# Side-chain requirements for a minibinder to a GCN5-related N-acetyltransferase

The site on this Ktedonobacter GCN5-related N-acetyltransferase poses a mixed chemical problem. Acidic residues, arginines and nonpolar side chains share a loop-rich surface, so a binder must pair opposite charges while also covering hydrophobic patches. The starting design, a 67-residue minibinder, meets it with its first and third helices and its C-terminus. All structures are computed, and each effect reflects a model's score for the interface rather than a measurement.

Target sequence: MTQNQTVFEVHTVAVEDTYVLRQSVLRPMQSLAECAYPEDHEPETLHAGCYLDGQLVGVGTIFREKREGSEAPSGWRVRGMAVSPEARGSGCGGSVLEVLLAHAEKHSPQEETFEVWCNGRVNVEGFYQRYGFQRYGDIFDVPPIGLHVVMVRHTQL

Starting binder: MTRFEELVAIAGPILREVIREVRQTYEGEEMLEESAKRVYEKLEARGVDLSDVSMGQVKALVLNQFD

Predicted structure:
């Protein structure tokens, strides 16, 4: 196989750019106006998007929030990870997640551990596991958006 | 800023507190309905104008605390 790189661009996006994919992929039962998160405008929040051929096909968000019960000095939460169906398997979702993880690394003191966590949908648990997340606790159901489990990634000094 | 975004900003701490409490006892759809009910009551008790707010929007606030 000749090495042809899938050409996609990943960079920060405005939160408003995330709403269509949040809605269509994660929350189709909600209106676009209902896809905002409380932390969307916090100073250290980052929204990232992946573009294929100029089209936004993947998004994700990271912000400061410690997981309940965590003993880590600081914590970051990933949410709103959404990749359009036609872009699944392209590496787009992983490239978005890497940007979010790099943001947490850049904004965390080198002398401190931190953790990154999410309420991950069970059907994409393997995606998160590939990036060093591990299941924590029990699966829980949030109808109508489905089965979730907390996924946790620890940074090492 | 939309009205929903305003509600998100006002309700944030209430949402986290209510969901934590409700999840100790309720699961699934009962968790969603009970959480929405308590959030609505707490917003109303704090004098928030809810005349343009549906229970569906309050449920969306609750759902938006997950993933």
């Amino acid at each position: 196989m000749t090495q042809n790189q899938t050409v996609f661009e990943v960079h920060t996006v405005a939160v408003e750019d995330t709403y269509v994919l949040r809605q269509s992929v994660l929350r189709p039962m909600q209106s676009l106006a209902e896809c905002a998160y409380p932390e969307d405008h916090e100073p250290e929040t980052l929204h990232a998007g992946c573009y294929l051929d100029g089209q936004l096909v993947g998004v994700g968000t990271i912000f400061r929030e410690k997981r309940e019960g965590s003993e880590a000095p600081s914590g970051w939460r990933v949410r709103g990870m959404a990749v359009s169906p036609e872009a699944r398997g392209s590496g787009c979702g992983g490239s978005v997640l890497e940007v979010l993880l790099a943001h947490a690394e850049k904004h965390s003191p080198q002398e401190e551990t931190f953790e990154v966590w999410c309420n991950g949908r069970v059907n994409v648990e393997g995606f998160y596991q590939r990036y060093g997340f591990q299941r924590y606790g029990d699966i829980f159901d949030v109808p109508p958006i489905g089965l979730h489990v907390v996924m946790v990634r620890h940074t090492q000094l | 800023m939309t009205r929903f975004e305003e509600l998100v900003a006002i309700a944030g701490p209430i949402l986290r507190e209510v969901i934590r409490e409700v999840r100790q006892t309720y699961e699934g759809e009962e968790m969603l309905e009970e959480s929405a009910k308590r959030v609505y009551e707490k917003l109303e008790a704090r004098g928030v104008d809810l005349s343009d707010v549906s229970m569906g929007q309050v449920k969306a606030l609750v759902l938006n605390q997950f993933d």

Each trial mutates the baseline, the best design so far. Mutated positions belong to the binder, and their contact partners to the target.

## 1. Ala9Arg and Gln65His

Ala9, in helix 1, has no stable contact, while Gln65, in helix 3, hydrogen-bonds through its backbone to target Arg77. Predicted affinity increases, and the pair enters the baseline. His65 keeps that bond, and Arg9 forms a salt bridge with target Glu42. Charge pairing may contribute, but neither mutation is tested alone.

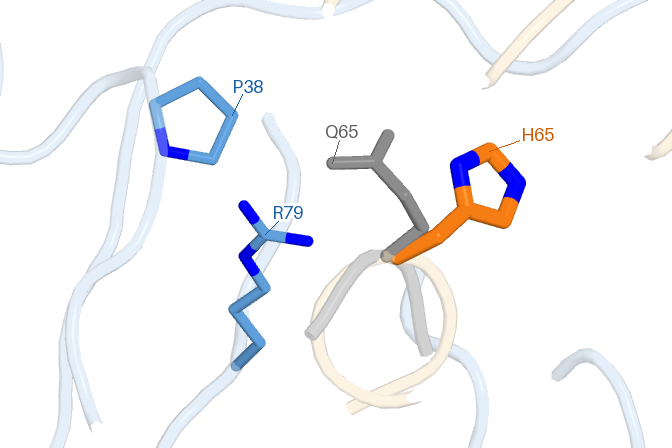
Gln65His near target Pro38 and Arg79, with the old side chain gray, the new one orange and target residues blue. Dashes in these pictures mark polar contacts in a single prediction; some don't hold up in repeat predictions, and the text doesn't count them.

## 2. Val8Ile and Arg9Ser

In helix 1, Val8 rests against target Tyr37 and Pro38, and Arg9 pairs with Glu42. Predicted affinity is essentially unchanged, so the baseline stays. Ile8 additionally reaches Ala36, while Ser9 makes no lasting contact. Either the salt bridge matters little or the extra packing offsets its loss.

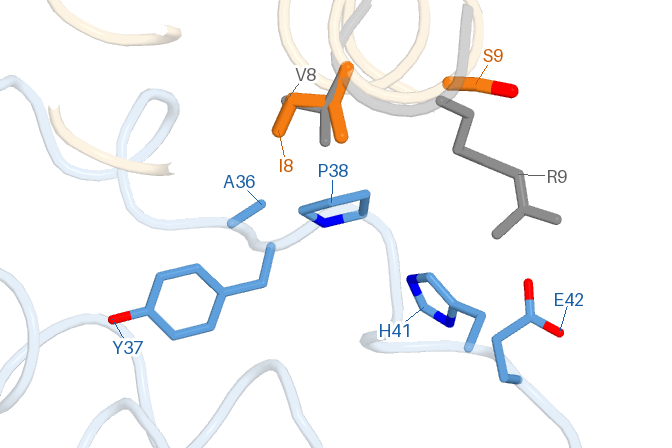
Val8Ile and Arg9Ser with target Ala36, Tyr37, Pro38, His41 and Glu42.

## 3. Phe4Leu

Phe4, early in helix 1, lies against target Ala33 and Glu34. The variant is about level by the score and is not retained. Leucine covers the same residues, suggesting that an aromatic ring is unnecessary. Binder Arg9 also loses its salt bridge without evident cost.

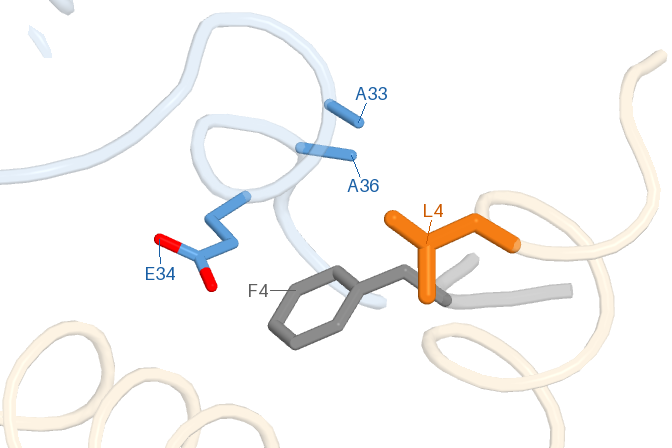
Phe4Leu with target Ala33, Glu34 and Ala36.

## 4. Arg16Asn and Gly28Asn

Arg16, in helix 1, forms salt bridges with target Glu39 and Glu65; Gly28, in a loop, grazes Asp141 and Pro143. The pair is predicted to impair binding severely. The model cannot place this binder reliably. Lost charge pairing could be responsible, as could a loop that needs glycine's flexibility.

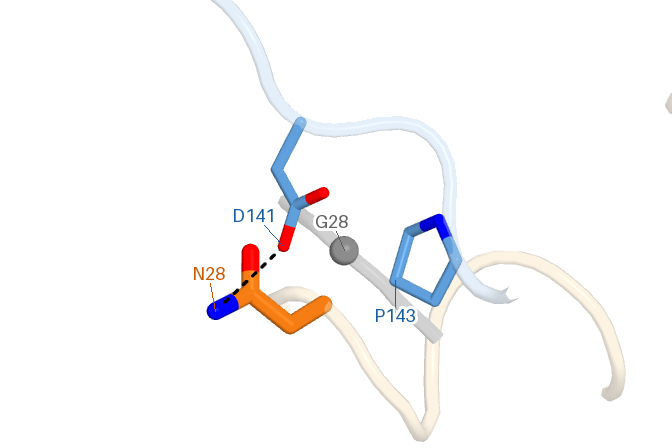
Gly28Asn with target Asp141 and Pro143.

## 5. Glu5Asp and Arg20Glu

Along helix 1, Glu5 hydrogen-bonds to target Tyr19 and His41, touches Ala36 and sits near the like-charged Asp40. Arg20 forms a salt bridge with target Glu68. Predicted affinity decreases, and the binder's placement becomes uncertain. Aspartate may be too short for those hydrogen bonds, and Glu20 may repel Glu68; the effects cannot be separated.

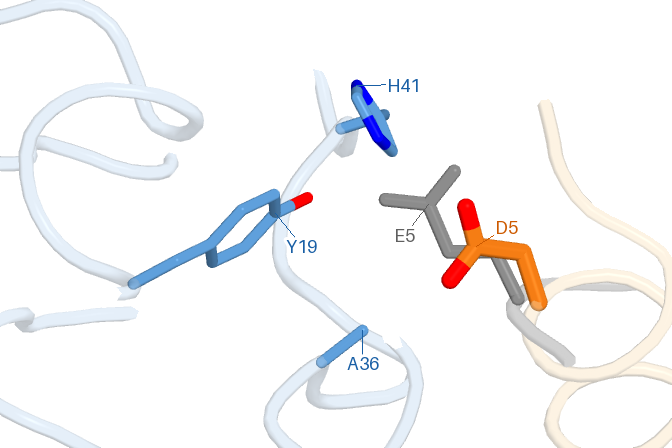
Glu5Asp with target Tyr19, Ala36 and His41.

## 6. Arg23Tyr and Phe66Trp

Arg23, in helix 1, leans on target Phe140. Phe66, in helix 3, contacts Phe140 and Val142 while its backbone bonds to Arg77 and Asn119. These mutations are expected to hurt. No dependable arrangement of the complex emerges. Bulky new rings might crowd the surface around Phe140, though either mutation could be the cause.

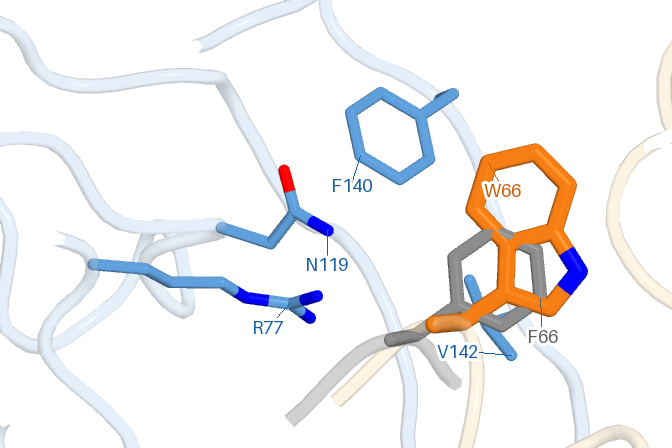
Phe66Trp with target Arg77, Asn119, Phe140 and Val142.

## 7. Leu61Met

Leu61, in helix 3, has no persistent contact with the target. Predicted affinity increases greatly, and Met61 joins the baseline. Methionine makes no stable contact either. Elsewhere, binder Phe4 gains target Ala36 and binder Asp67 gains a backbone bond to Arg79, while binder Phe66 loses its backbone bonds. The flexible side chain may let the helices settle differently, but the contacts do not explain so large a gain.

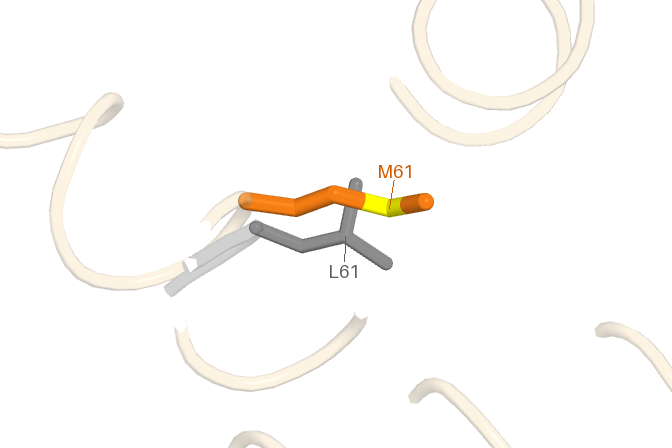
Leu61Met, with no target residue close enough to be drawn.

## 8. Leu32Tyr

Leu32, in helix 2, only brushes target Val142 and Pro143. The variant is inferior by the score. Tyrosine packs against Pro143 and hydrogen-bonds to its backbone, yet binder Phe66 loses target Phe140 and binder Leu63 loses its backbone bond to Arg27. The ring may gain local contacts by displacing more useful ones.

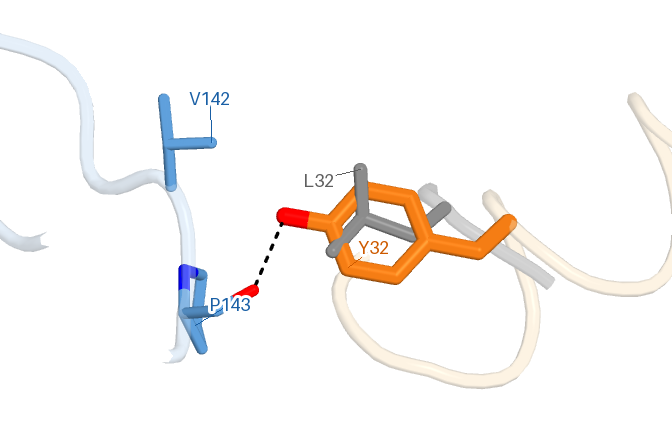
Leu32Tyr with target Val142 and Pro143.

## 9. Glu29Val and Leu32Phe

Both positions lie in helix 2, where Glu29 skims target Pro143 and Leu32 skims Val142 and Pro143. Together the mutations are predicted to impair binding. Neither new side chain holds a contact. As with tyrosine, a ring may fit position 32 poorly, although valine's low helix propensity could also contribute.

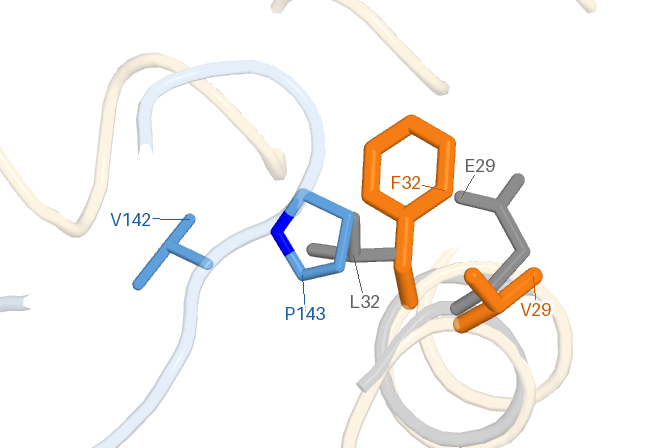
Leu32Phe and Glu29Val with target Val142 and Pro143.

## 10. Glu29Val and Phe66Ala

Glu29 is marginally in contact with target Pro143, whereas Phe66 sits against Phe140 and Val142. Predicted affinity decreases sharply. Val29 now touches Pro143; Ala66 keeps Val142 and bonds through its backbone to Asn119, but no longer reaches Phe140. Uncovering that hydrophobic surface is a plausible cause, although the share due to Val29 is unknown.

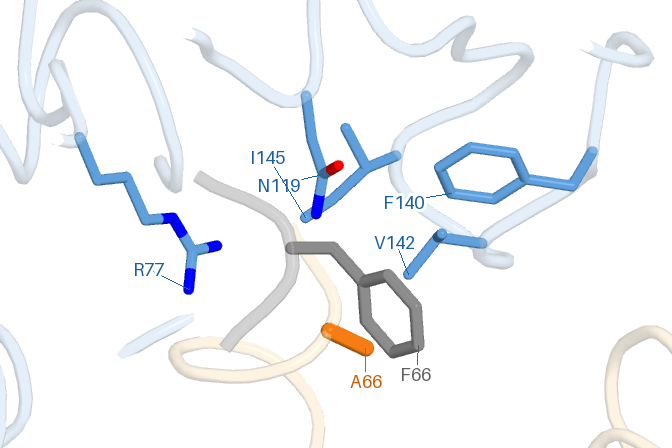
Phe66Ala with target Arg77, Asn119, Phe140, Val142 and Ile145.

## 11. Glu5Arg and Val8His

Glu5 hydrogen-bonds to target Tyr19 and touches Ala36, with the like-charged Glu16 nearby. Val8 covers target Ala36, Tyr37 and Pro38. The combination is expected to hurt. Arg5 bonds to His41 instead of Tyr19, His8 retains only Pro38, and binder Arg16 loses its salt bridge with Glu39. These losses apparently outweigh any relief of charge repulsion.

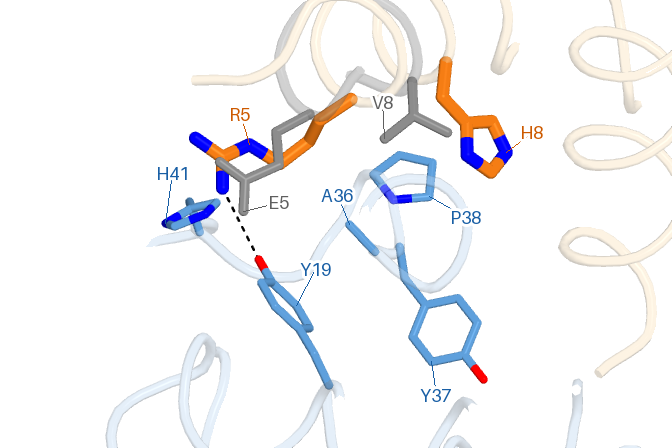
Glu5Arg and Val8His with target Tyr19, Ala36, Tyr37, Pro38 and His41.

## 12. Leu15Ala

Leu15, in helix 1, makes only glancing contact with target Pro38. The variant is far inferior by the score. Ala15 has no stable partner, and binder Phe4 loses target Ala36. Such small interface changes hardly account for the drop; leucine may instead support the binder's core and hold helix 1 in position.

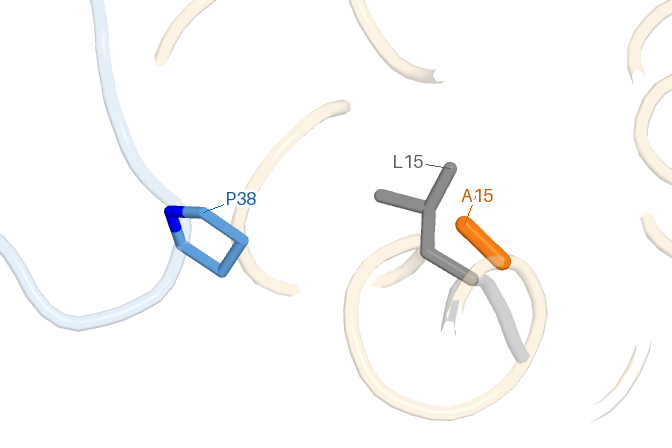
Leu15Ala with target Pro38.

## 13. Arg20Leu

Arg20 both packs against target Glu68 and forms a salt bridge with it. The mutation is expected to make little difference, and arginine stays. Leucine preserves the packing without the charge, so this salt bridge appears dispensable.

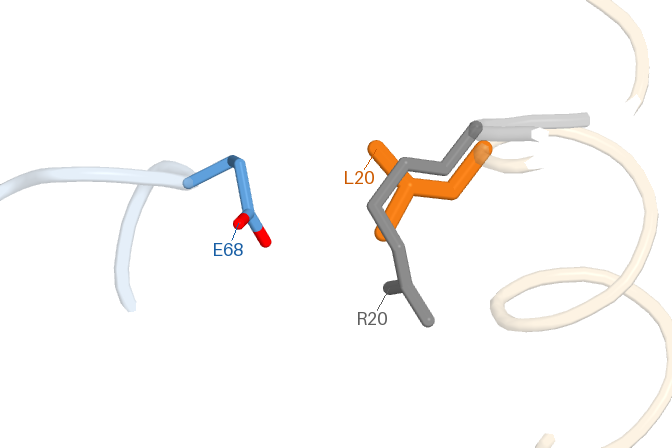
Arg20Leu with target Glu68.

## 14. Leu63Val and Asp67Glu

Leu63, in helix 3, touches target Pro144 and bonds through its backbone to Arg27. The terminal Asp67 forms salt bridges with target Arg27 and Arg121 and a backbone bond to Arg79. The pair is predicted to improve binding and is carried forward.

Val63 now contacts Ile145. Glu67 keeps the salt bridges, hydrogen-bonds to His148, packs against Arg121, Ile145 and His148, and makes backbone bonds to Tyr37 and Gly80. Binder Phe66 regains its bonds to Arg77 and Asn119. Glutamate's extra methylene may seat the terminus better in this basic pocket, though this trial does not isolate it.

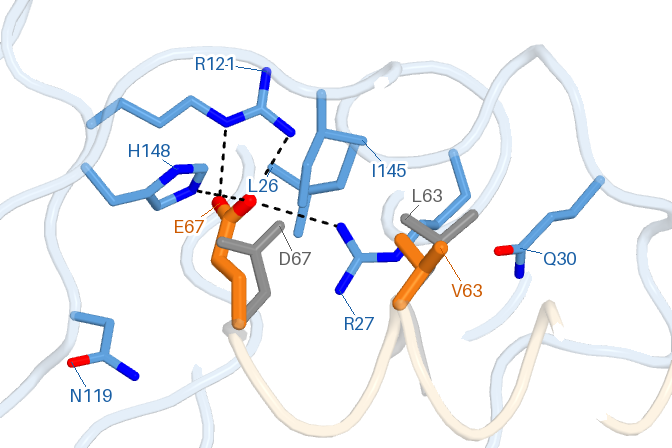
Asp67Glu and Leu63Val with target residues including Arg27, Arg121, Ile145 and His148.

## 15. Phe66Trp and Glu67Asp

Phe66 covers target Phe140 and Val142, while Glu67 engages Arg27, Arg121 and His148 and bonds through its backbone to Tyr37 and Gly80. Predicted affinity decreases steeply. Trp66 spreads onto Asp141 and Pro143 but loses the backbone bond to Arg77. Asp67 keeps the salt bridges and the His148 hydrogen bond, but not the backbone bonds. A larger ring and a shorter acid may together unseat the terminus.

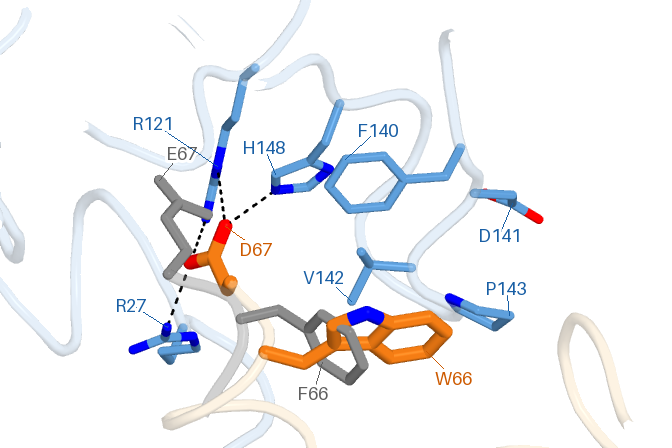
Glu67Asp and Phe66Trp with target residues including Arg27, Arg121, Phe140, Val142 and His148.

## 16. Phe4Leu and Val63Leu

Phe4 contacts target Ala33, Glu34 and Ala36, and Val63 contacts Ile145. The result is comparable by the score, leaving the baseline in place. Leu4 gives up Ala36, while Leu63 adds Arg27 and Pro144. Since Phe4Leu was neutral earlier, position 63 probably tolerates either residue, which points to Glu67 as the likelier source of the gain in trial 14.

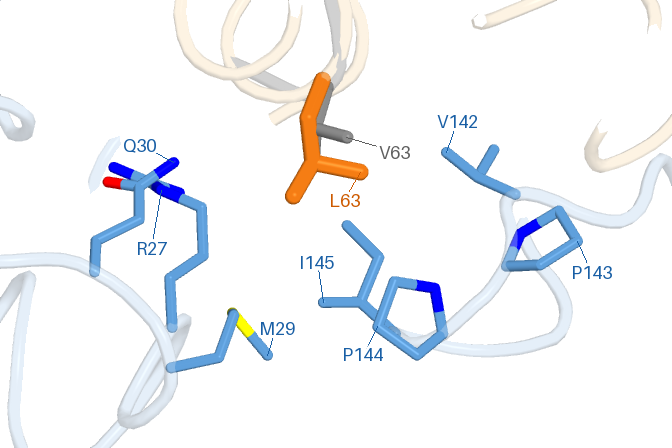
Val63Leu with target residues including Arg27, Pro144 and Ile145.

## What the target asks of a binder

The best design comes from trial 14 and carries Ala9Arg, Leu61Met, Leu63Val, Gln65His and Asp67Glu. Its modelled interface is confident, and its predicted affinity is far above that of the start.

Final binder: MTRFEELVRIAGPILREVIREVRQTYEGEEMLEESAKRVYEKLEARGVDLSDVSMGQVKAMVVNHFE

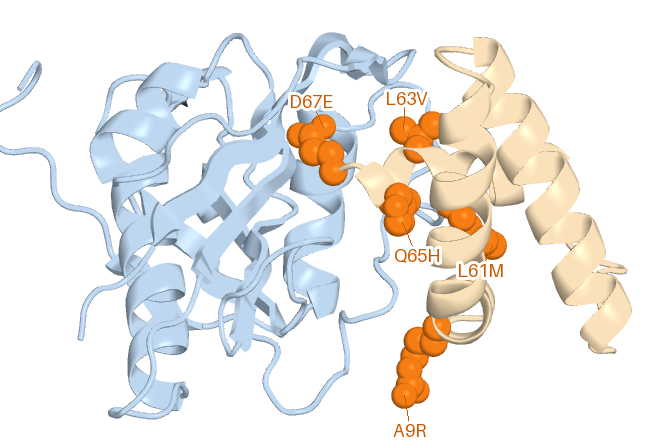
The final complex, with the target pale blue, the binder pale orange and side chains that differ from the start as orange spheres.

The predictions favor an interface anchored at the binder's C-terminus: glutamate at 67 against target Arg27, Arg121 and His148, and phenylalanine at 66 over Phe140 and Val142. Binder Asn64, never varied, hydrogen-bonds to target Arg27, Gln30 and nearby backbone. Along helix 1, they favor glutamate at 5 for target Tyr19, valine or isoleucine at 8 for Tyr37 and Pro38, and arginine at 16 for Glu39. Most of these preferences rest on paired mutations.

Single mutations support Met61 and Leu15, although neither has substantial target contact. Binder positions 4, 20 and probably 63 accept leucine. The predictions argue against alanine at 15 and tyrosine at 32 and, less cleanly, against phenylalanine at 32, tryptophan or alanine at 66, valine at 29, histidine at 8 and an acid at 20.